Fitting a nanobody to the UBA2 domain of ubiquitin-associated protein 1-like

This site poses a problem of mixed chemistry. On a small, mostly helical target, phenylalanine and methionine side chains lie close to acidic and basic ones, so a binder has to cover oily surface without stranding the charges beside it. The target is a tetrapod ubiquitin-associated protein 1-like UBA2 domain-containing protein, possibly just one domain of it, and the binder is a nanobody.

Target sequence: MKKKGEDTEQMLDYLSAHGQLFKKGFDPLLVEEALEMHQCLEEKMKFLQLMSKFKEAGFELKDIKEVLLLHNNDQDNAFEDVMARAGAS

Starting nanobody: QVQLQESGGGLVQAGGSLRLSCAASGRTSSLYGIGWFRQAPGKEREFVAAVNWKRGSTYYADSVKGRFTISRDNAKNTVFLQMNSLKPEDTAVYYCAGVSEIARYNIPELYDYWGKGTQVTVSS

A model of the two together, with the target as the first chain:
Amino acid sequence: MKKKGEDTEQMLDYLSAHGQLFKKGFDPLLVEEALEMHQCLEEKMKFLQLMSKFKEAGFELKDIKEVLLLHNNDQDNAFEDVMARAGAS
Amino acid sequence: QVQLQESGGGLVQAGGSLRLSCAASGRTSSLYGIGWFRQAPGKEREFVAAVNWKRGSTYYADSVKGRFTISRDNAKNTVFLQMNSLKPEDTAVYYCAGVSEIARYNIPELYDYWGKGTQVTVSS
């Protein structure tokens, strides 16, 4: 059973991560999506870095988000998946 | 640094076959993908096929699916393009290209390394 202090700690962790990701200059909309993933700060940063990398690789943000979430930020698995979706379009 | 060299081009009658080779040298462990593109006179460069360097997954343009097969020789850093059931519209200079990062393989501007090309001519 969660204690009330844990809810407050989660809010403080959220605000800290928001501040850190904001300072790095990521797109604010994408930062909000990364924060909602309920993963540690390192995984949220990895998600944002991979989003940028896949965007530069020529993929659509909608598809990138889906494959990164489905494949737990595994670049190679996500890449094969998004390539399969691009071929179907 | 990666260098790419194509071979195997030539003249063939419609319905025939050719096998192109792309020999990669240098820091080939840094490659993420190898693709084939082609360019006919007066036309833009067109994606043909690609292979993921690590995983071996293959990708084809719709115009060549079922006729062309891309493969990699695991031991020799060589990629092959087997071209069957050739048509006159397959006539072009064929280029091997390499990329060191993830890339949507049909976008030629994303490729870092390019071979000099090999001519394929399919007579009717």
């Amino acid at each position: 059973m969660k204690k009330k202090g844990e809810d407050t700690e989660q809010m403080l962790d959220y605000l800290s991560a928001h501040g850190q990701l904001f300072k790095k200059g990521f797109d604010p909309l994408l930062v909000e999506e990364a924060l909602e993933m309920h993963q540690c700060l390192e995984e949220k940063m990895k998600f944002l870095q991979l989003m940028s990398k896949f965007k530069e690789a020529g993929f659509e943000l909608k598809d990138i988000k889906e494959v990164l979430l489905l494949h737990n930020n595994d670049q190679d698995n996500a890449f094969e998946d998004v390539m399969a979706r691009a071929g179907a379009s | 640094q990666v260098q790419l060299q194509e071979s195997g081009g030539g003249l063939v009658q419609a319905g025939g076959s050719l096998r192109l080779s792309c020999a990669a040298s240098g820091r080939t462990s840094s490659l993420y993908g190898i693709g084939w593109f082609r360019q006919a006179p007066g036309k833009e460069r067109e994606f043909v096929a690609a292979v993921n360097w690590k995983r071996g997954s293959t990708y084809y343009a719709d115009s060549v699916k079922g006729r062309f097969t891309i493969s990699r020789d695991n031991a020799k850093n060589t990629v092959f393009l087997q071209m069957n059931s050739l048509k006159p519209e397959d006539t072009a200079v064929y280029y091997c290209a390499g990329v060191s990062e993830i890339a949507r393989y049909n976008i030629p501007e994303l490729y870092d390394y390019w071979g000099k090309g090999t001519q394929v001519t399919v007579s009717s």

Residues are numbered sequentially along each chain, not by an antibody scheme. All structures and binding effects here are inferred by computation, not observed. Each mutant is built on the best design so far and compared with it.

1. What does Y59F/E101M do to the starting design? The binder's Tyr59, in CDR2, rests on the target's Met83, and its Glu101, in CDR3, forms a salt bridge with the target's Lys53. Predicted binding is reduced, and the mutant has no reliable placement. Losing the charge pair may be responsible, but the missing hydroxyl could also matter.

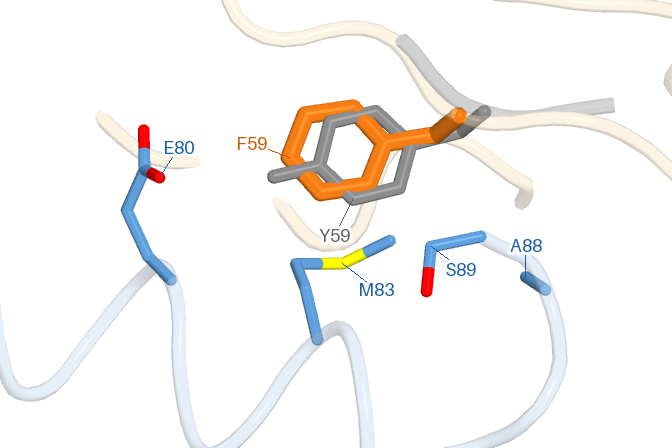
Y59F near the target's Glu80, Met83, Ala88 and Ser89, with the old side chain gray, the new one orange and target residues blue, as in every close-up. Here and below, any dashes link polar atoms that lie close in one sampled model; the text goes by what most predictions agree on, which may be fewer bonds.

2. How does R104N fare? The binder's Arg104, in CDR3, makes a backbone-to-backbone hydrogen bond with the target's Ala57 and lies against its Phe59. The mutant is predicted to bind more tightly and becomes the best design so far. Asn104 keeps both contacts and, along with the binder's Ile107, now meets the target's Gly58. The target's Asp76 gains a salt bridge from Arg55 and loses a hydrogen bond from Tyr32. A shorter side chain probably lets CDR3 settle against the target's loop.

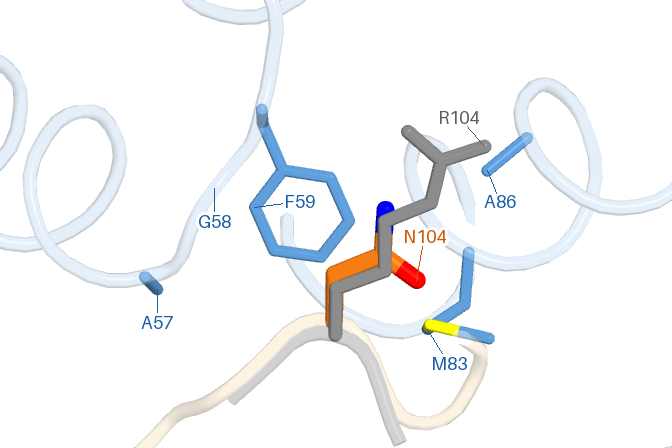
R104N beside the target's Ala57, Gly58, Phe59, Met83 and Ala86.

3. What happens with Y59F/I102S? The binder's Tyr59 touches the target's Met83, while Ile102, in CDR3, sits in a pocket formed by the target's Lys53, Phe54, Ala57, Gln75 and Phe79. The pair is predicted to be very damaging, leaving the complex uncertain. Small, polar serine would fill that largely oily pocket poorly, though Y59F may share the blame.

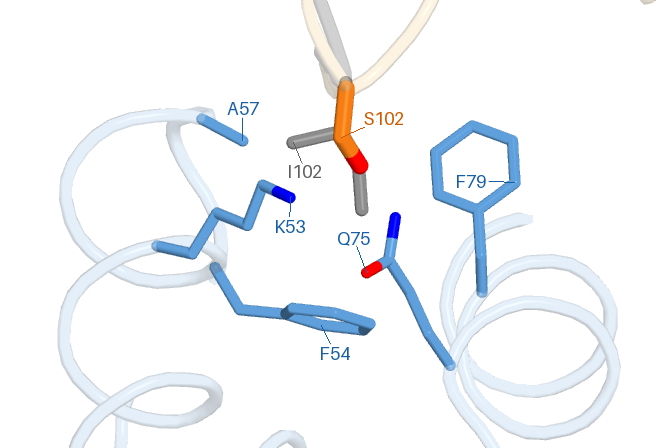
I102S overlaid on the earlier pose, among the target's Lys53, Phe54, Ala57, Gln75 and Phe79.

4. And I102G/Y105L? Ile102 occupies that same pocket, and the binder's Tyr105, also in CDR3, lies across the target's Phe79 and Met83. This is a far poorer predicted binder, with no dependable binding mode. Glycine would empty the pocket and leucine offers no flat ring, so either could contribute.

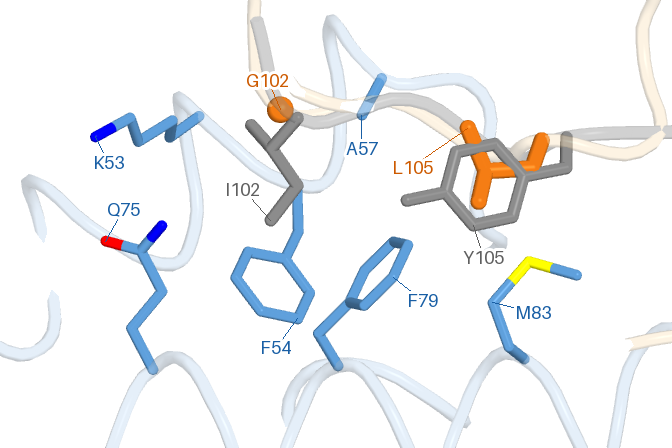
I102G/Y105L overlaid on the earlier pose, with the target's Lys53, Phe54, Ala57, Gln75, Phe79 and Met83.

5. What is the effect of Y105F? This removes only the hydroxyl from the binder's ring on the target's Phe79 and Met83. Predicted binding is essentially unchanged, and the mutant is not kept. Phe105 holds both contacts, suggesting the hydroxyl is dispensable. Elsewhere, the binder's Asn52 and Tyr59 gain hydrogen bonds to the target's Glu80, while Asn104 leaves Gly58.

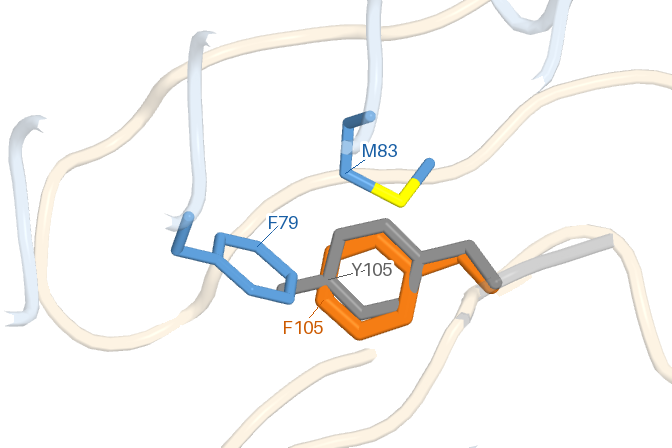
Y105F against the target's Phe79 and Met83.

6. How does the pocket respond to I102M? The binder's branched Ile102 contacts the target's Lys53, Phe54, Ala57, Gln75 and Phe79. The substitution is computed to be favorable and is carried forward. Met102 meets the same residues, while the binder's Arg55, Asn104 and Leu110 lose contacts with Asn77, Gly58 and Ala57, respectively. Contacts alone do not explain the gain, though a flexible, unbranched chain may fit the pocket more comfortably.

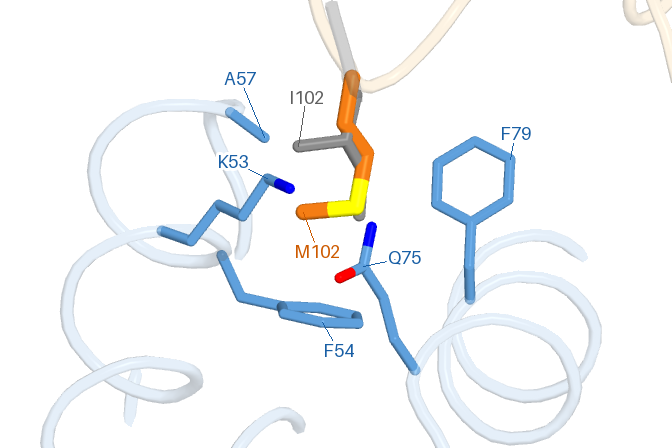
I102M among the target's Lys53, Phe54, Ala57, Gln75 and Phe79.

7. What comes of Y32D/R55L? The binder's Tyr32, in CDR1, leans on the target's Phe79, and Arg55, in CDR2, now forms salt bridges with its Asp76 and Glu80. The mutant is predicted to bind much more weakly and has no well-defined orientation. Removing a positive charge and adding a negative one near an acidic surface is probably costly, as is losing the ring.

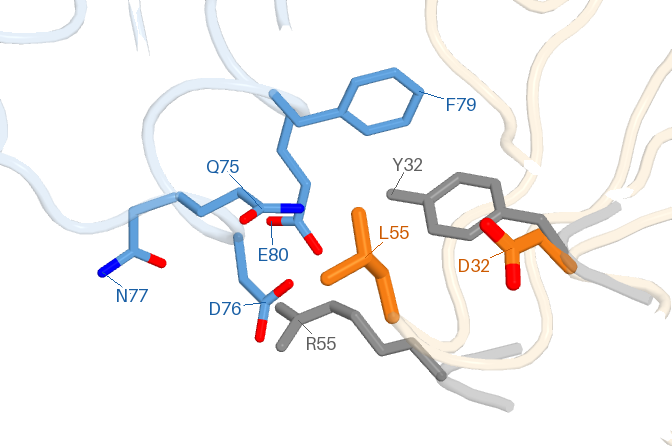
Y32D/R55L overlaid on the earlier pose, near the target's Gln75, Asp76, Asn77, Phe79 and Glu80.

8. What about Y59W? The binder's Tyr59 still rests on the target's Met83. The larger ring is predicted to be tolerated, with no clear gain, so tyrosine stays. Trp59 touches Glu80 as well as Met83, which suggests there is room here but little reward for filling it.

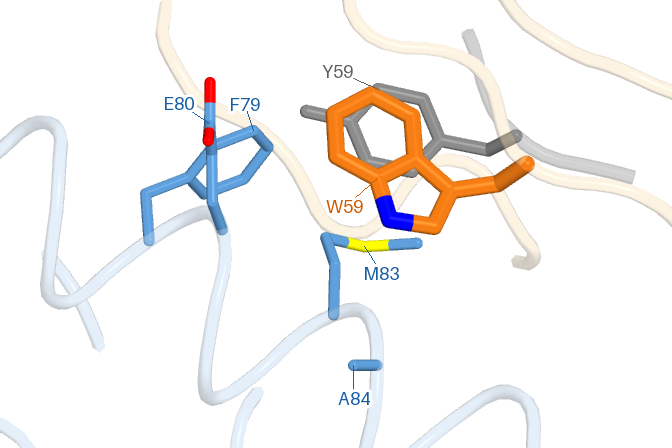
Y59W beside the target's Phe79, Glu80, Met83 and Ala84.

9. Where does Y105N lead? The binder's Tyr105 covers the target's Phe79 and Met83. Predicted binding is sharply reduced, and the nanobody cannot be placed with confidence. Since phenylalanine serves about as well as tyrosine, the likely loss is the broad nonpolar ring, which a small amide cannot replace.

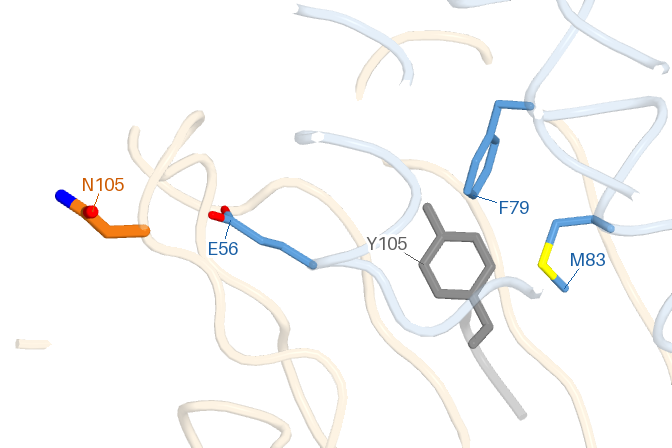
Y105N overlaid on the earlier pose, with the target's Glu56, Phe79 and Met83.

10. What does Y32G do on its own? The binder's Tyr32 lies against the target's Phe79. The change is computed to be strongly unfavorable, and no convincing complex emerges. The ring may help both to cover Phe79 and to support the binder's loops, and glycine would also loosen CDR1.

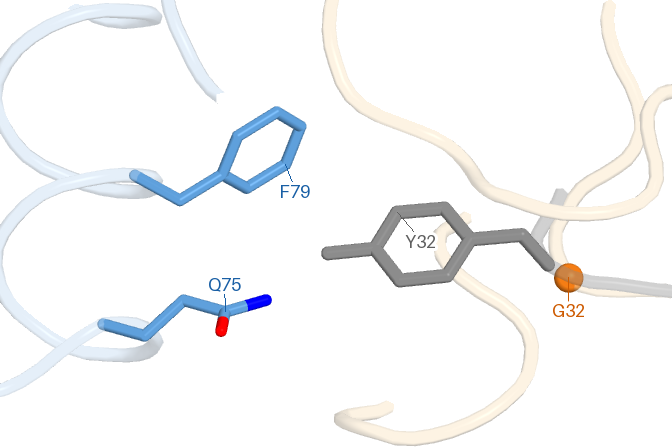
Y32G overlaid on the earlier pose, near the target's Gln75 and Phe79.

11. How does N52K/Y105F compare? The binder's Asn52, in CDR2, only grazes the target's Phe79, while Tyr105 covers Phe79 and Met83. The mutant is a better predicted binder, and both substitutions are kept. Lys52 lies along Phe79 and forms a salt bridge with Glu80, and Phe105 preserves the ring contacts. The binder's Tyr59 gains Phe79 as Tyr32 leaves it, and Arg55 gives up Glu80 and its packing against Asp76, keeping the Asp76 salt bridge. Y105F was neutral in an earlier background, so lysine is the likelier source of the gain: its carbon chain suits the ring and its charged tip suits the acid.

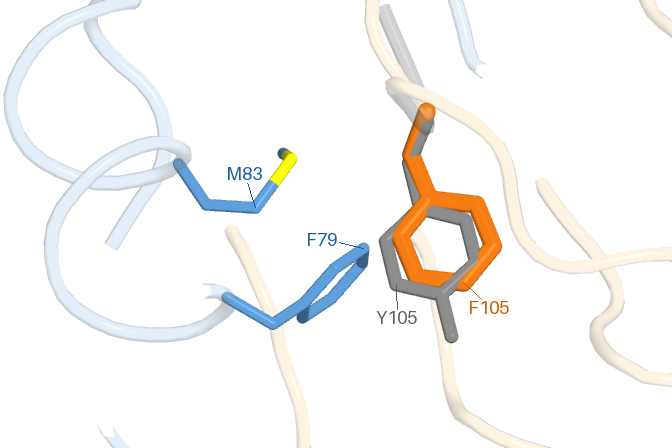
Y105F against the target's Phe79 and Met83.

12. What happens when N104R restores the original residue? The binder's Asn104 hydrogen-bonds through its backbone to the target's Ala57 and touches Phe59. The reversion is predicted to be severely damaging, with no trustworthy placement. This agrees with a preference for a compact side chain, although the earlier contacts do not explain why arginine now costs so much.

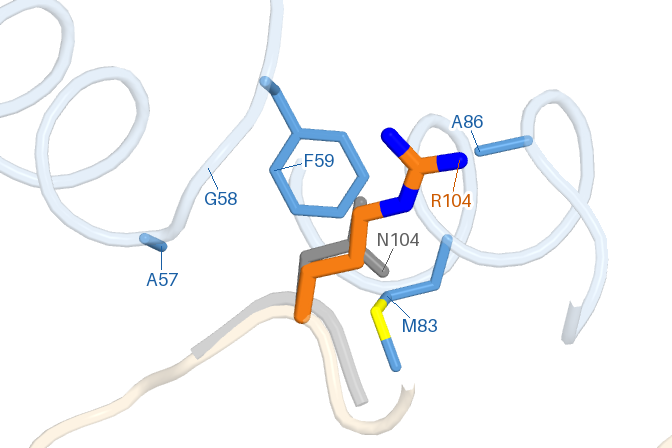
N104R beside the target's Ala57, Gly58, Phe59, Met83 and Ala86.

13. What follows from R55Y/T58Y? In CDR2, the binder's Arg55 pairs with the target's Asp76, and Thr58 just brushes its Ser89. Predicted binding falls steeply. Neither new tyrosine holds a lasting contact, and the binder's Tyr59 slips off Phe79. The lost salt bridge is a plausible cause, but the two substitutions cannot be separated.

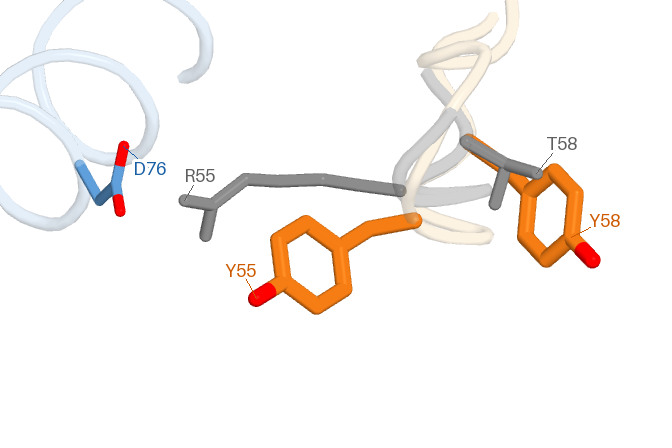
R55Y/T58Y with the target's Asp76.

14. How is N104W received? The binder's Asn104 sits against the target's Phe59, its backbone bonded to Ala57. The mutant is predicted to bind far more weakly, and its position on the target is unresolved. Tryptophan might look like a natural partner for Phe59, but it is probably too bulky where the backbones approach so closely.

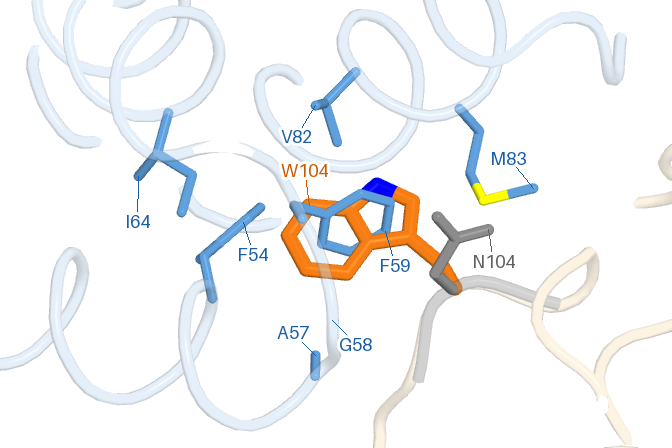
N104W overlaid on the earlier pose, among the target's Phe54, Ala57, Gly58, Phe59, Ile64, Val82 and Met83.

15. What does R55K/L110K bring? The binder's Arg55 forms a salt bridge with the target's Asp76, and Leu110, in CDR3, skims its Glu56, Ala57 and Gly58. The pair is predicted to be advantageous and joins the best design so far. Lys55 maintains the salt bridge, while Lys110 rests on Ala57 and hydrogen-bonds to the backbone of Glu56. Exposed carbonyls at a helix end suit a positive side chain, which may explain the gain, though neither substitution is tested alone.

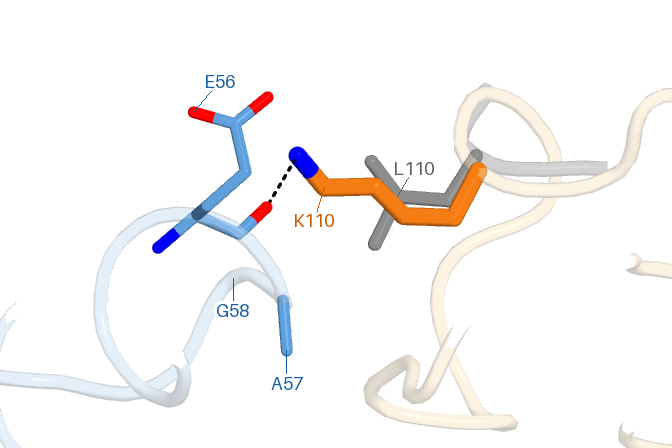
L110K near the target's Glu56, Ala57 and Gly58.

16. What is the result of N104K? The binder's Asn104 retains its backbone bond to the target's Ala57 and its contact with Phe59. Lysine here is computed to be unfavorable. It keeps both interactions and adds Gly58, but the binder's Asn106 loses a hydrogen bond to the backbone of the target's Ala86. The longer chain may nudge the neighboring part of CDR3 out of place.

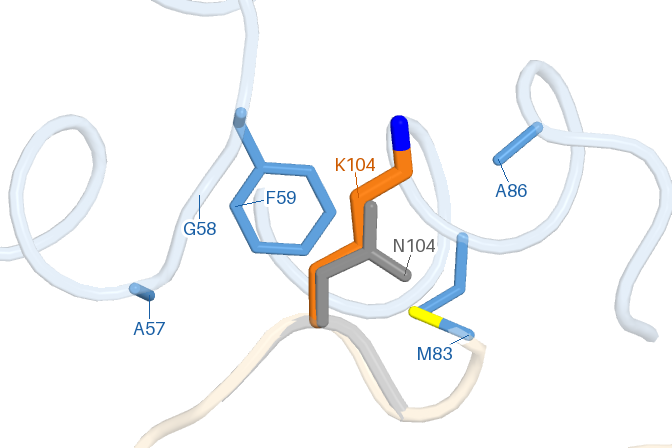
N104K beside the target's Ala57, Gly58, Phe59, Met83 and Ala86.

17. And A103G/N104R? The binder's Ala103 lightly touches the target's Ala57, Phe59, Phe79 and Met83, next to Asn104 on Ala57 and Phe59. This mutant is a much poorer predicted binder, without a credible docked structure. N104R alone already carried a large penalty, and any flexibility added by glycine does not appear to relieve it.

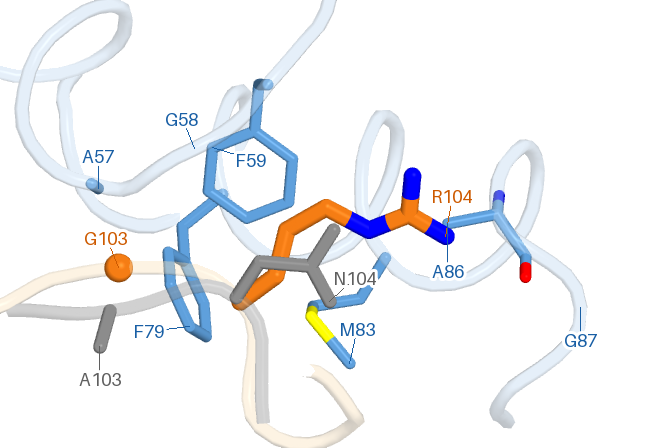
A103G/N104R overlaid on the earlier pose, with the target's Ala57, Gly58, Phe59, Phe79, Met83, Ala86 and Gly87.

The best design overall is mutant 15, which carries N52K/R55K/I102M/R104N/Y105F/L110K. It is a far better predicted binder than the starting nanobody, and its interface is modelled with confidence.

Final nanobody: QVQLQESGGGLVQAGGSLRLSCAASGRTSSLYGIGWFRQAPGKEREFVAAVKWKKGSTYYADSVKGRFTISRDNAKNTVFLQMNSLKPEDTAVYYCAGVSEMANFNIPEKYDYWGKGTQVTVSS

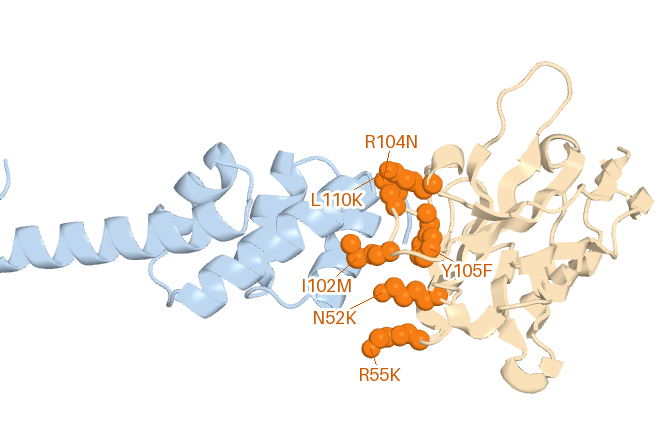
The final complex, with the target pale blue, the binder pale orange and the side chains that differ from the start as orange spheres.

For this target, the predictions favor a nonpolar center with positive charges around it. Binder position 102 calls for a sizable hydrophobic side chain, methionine ahead of isoleucine, in the pocket between the target's Phe54 and Phe79. Position 105 suits an aromatic ring over the target's Phe79 and Met83, and position 59 accepts tyrosine or tryptophan. Compact asparagine is preferred at 104, where the binder's backbone meets the target's Ala57. Lysines at 52, 55 and 110 engage the target's Glu80, Asp76 and Glu56 backbone. Further hydrogen bonds run from the binder's Asn106 to the target's Ala86, and from framework residues Tyr60 and Lys65 to its Ser89, though these positions are never varied.

The predictions argue against long or bulky side chains at 104, a small polar one at 105, and stripping away Tyr32, even though it has no steady target contact in the final model. Shrinking position 102 or removing the charge at 55 also looks risky, although that evidence comes only from paired substitutions.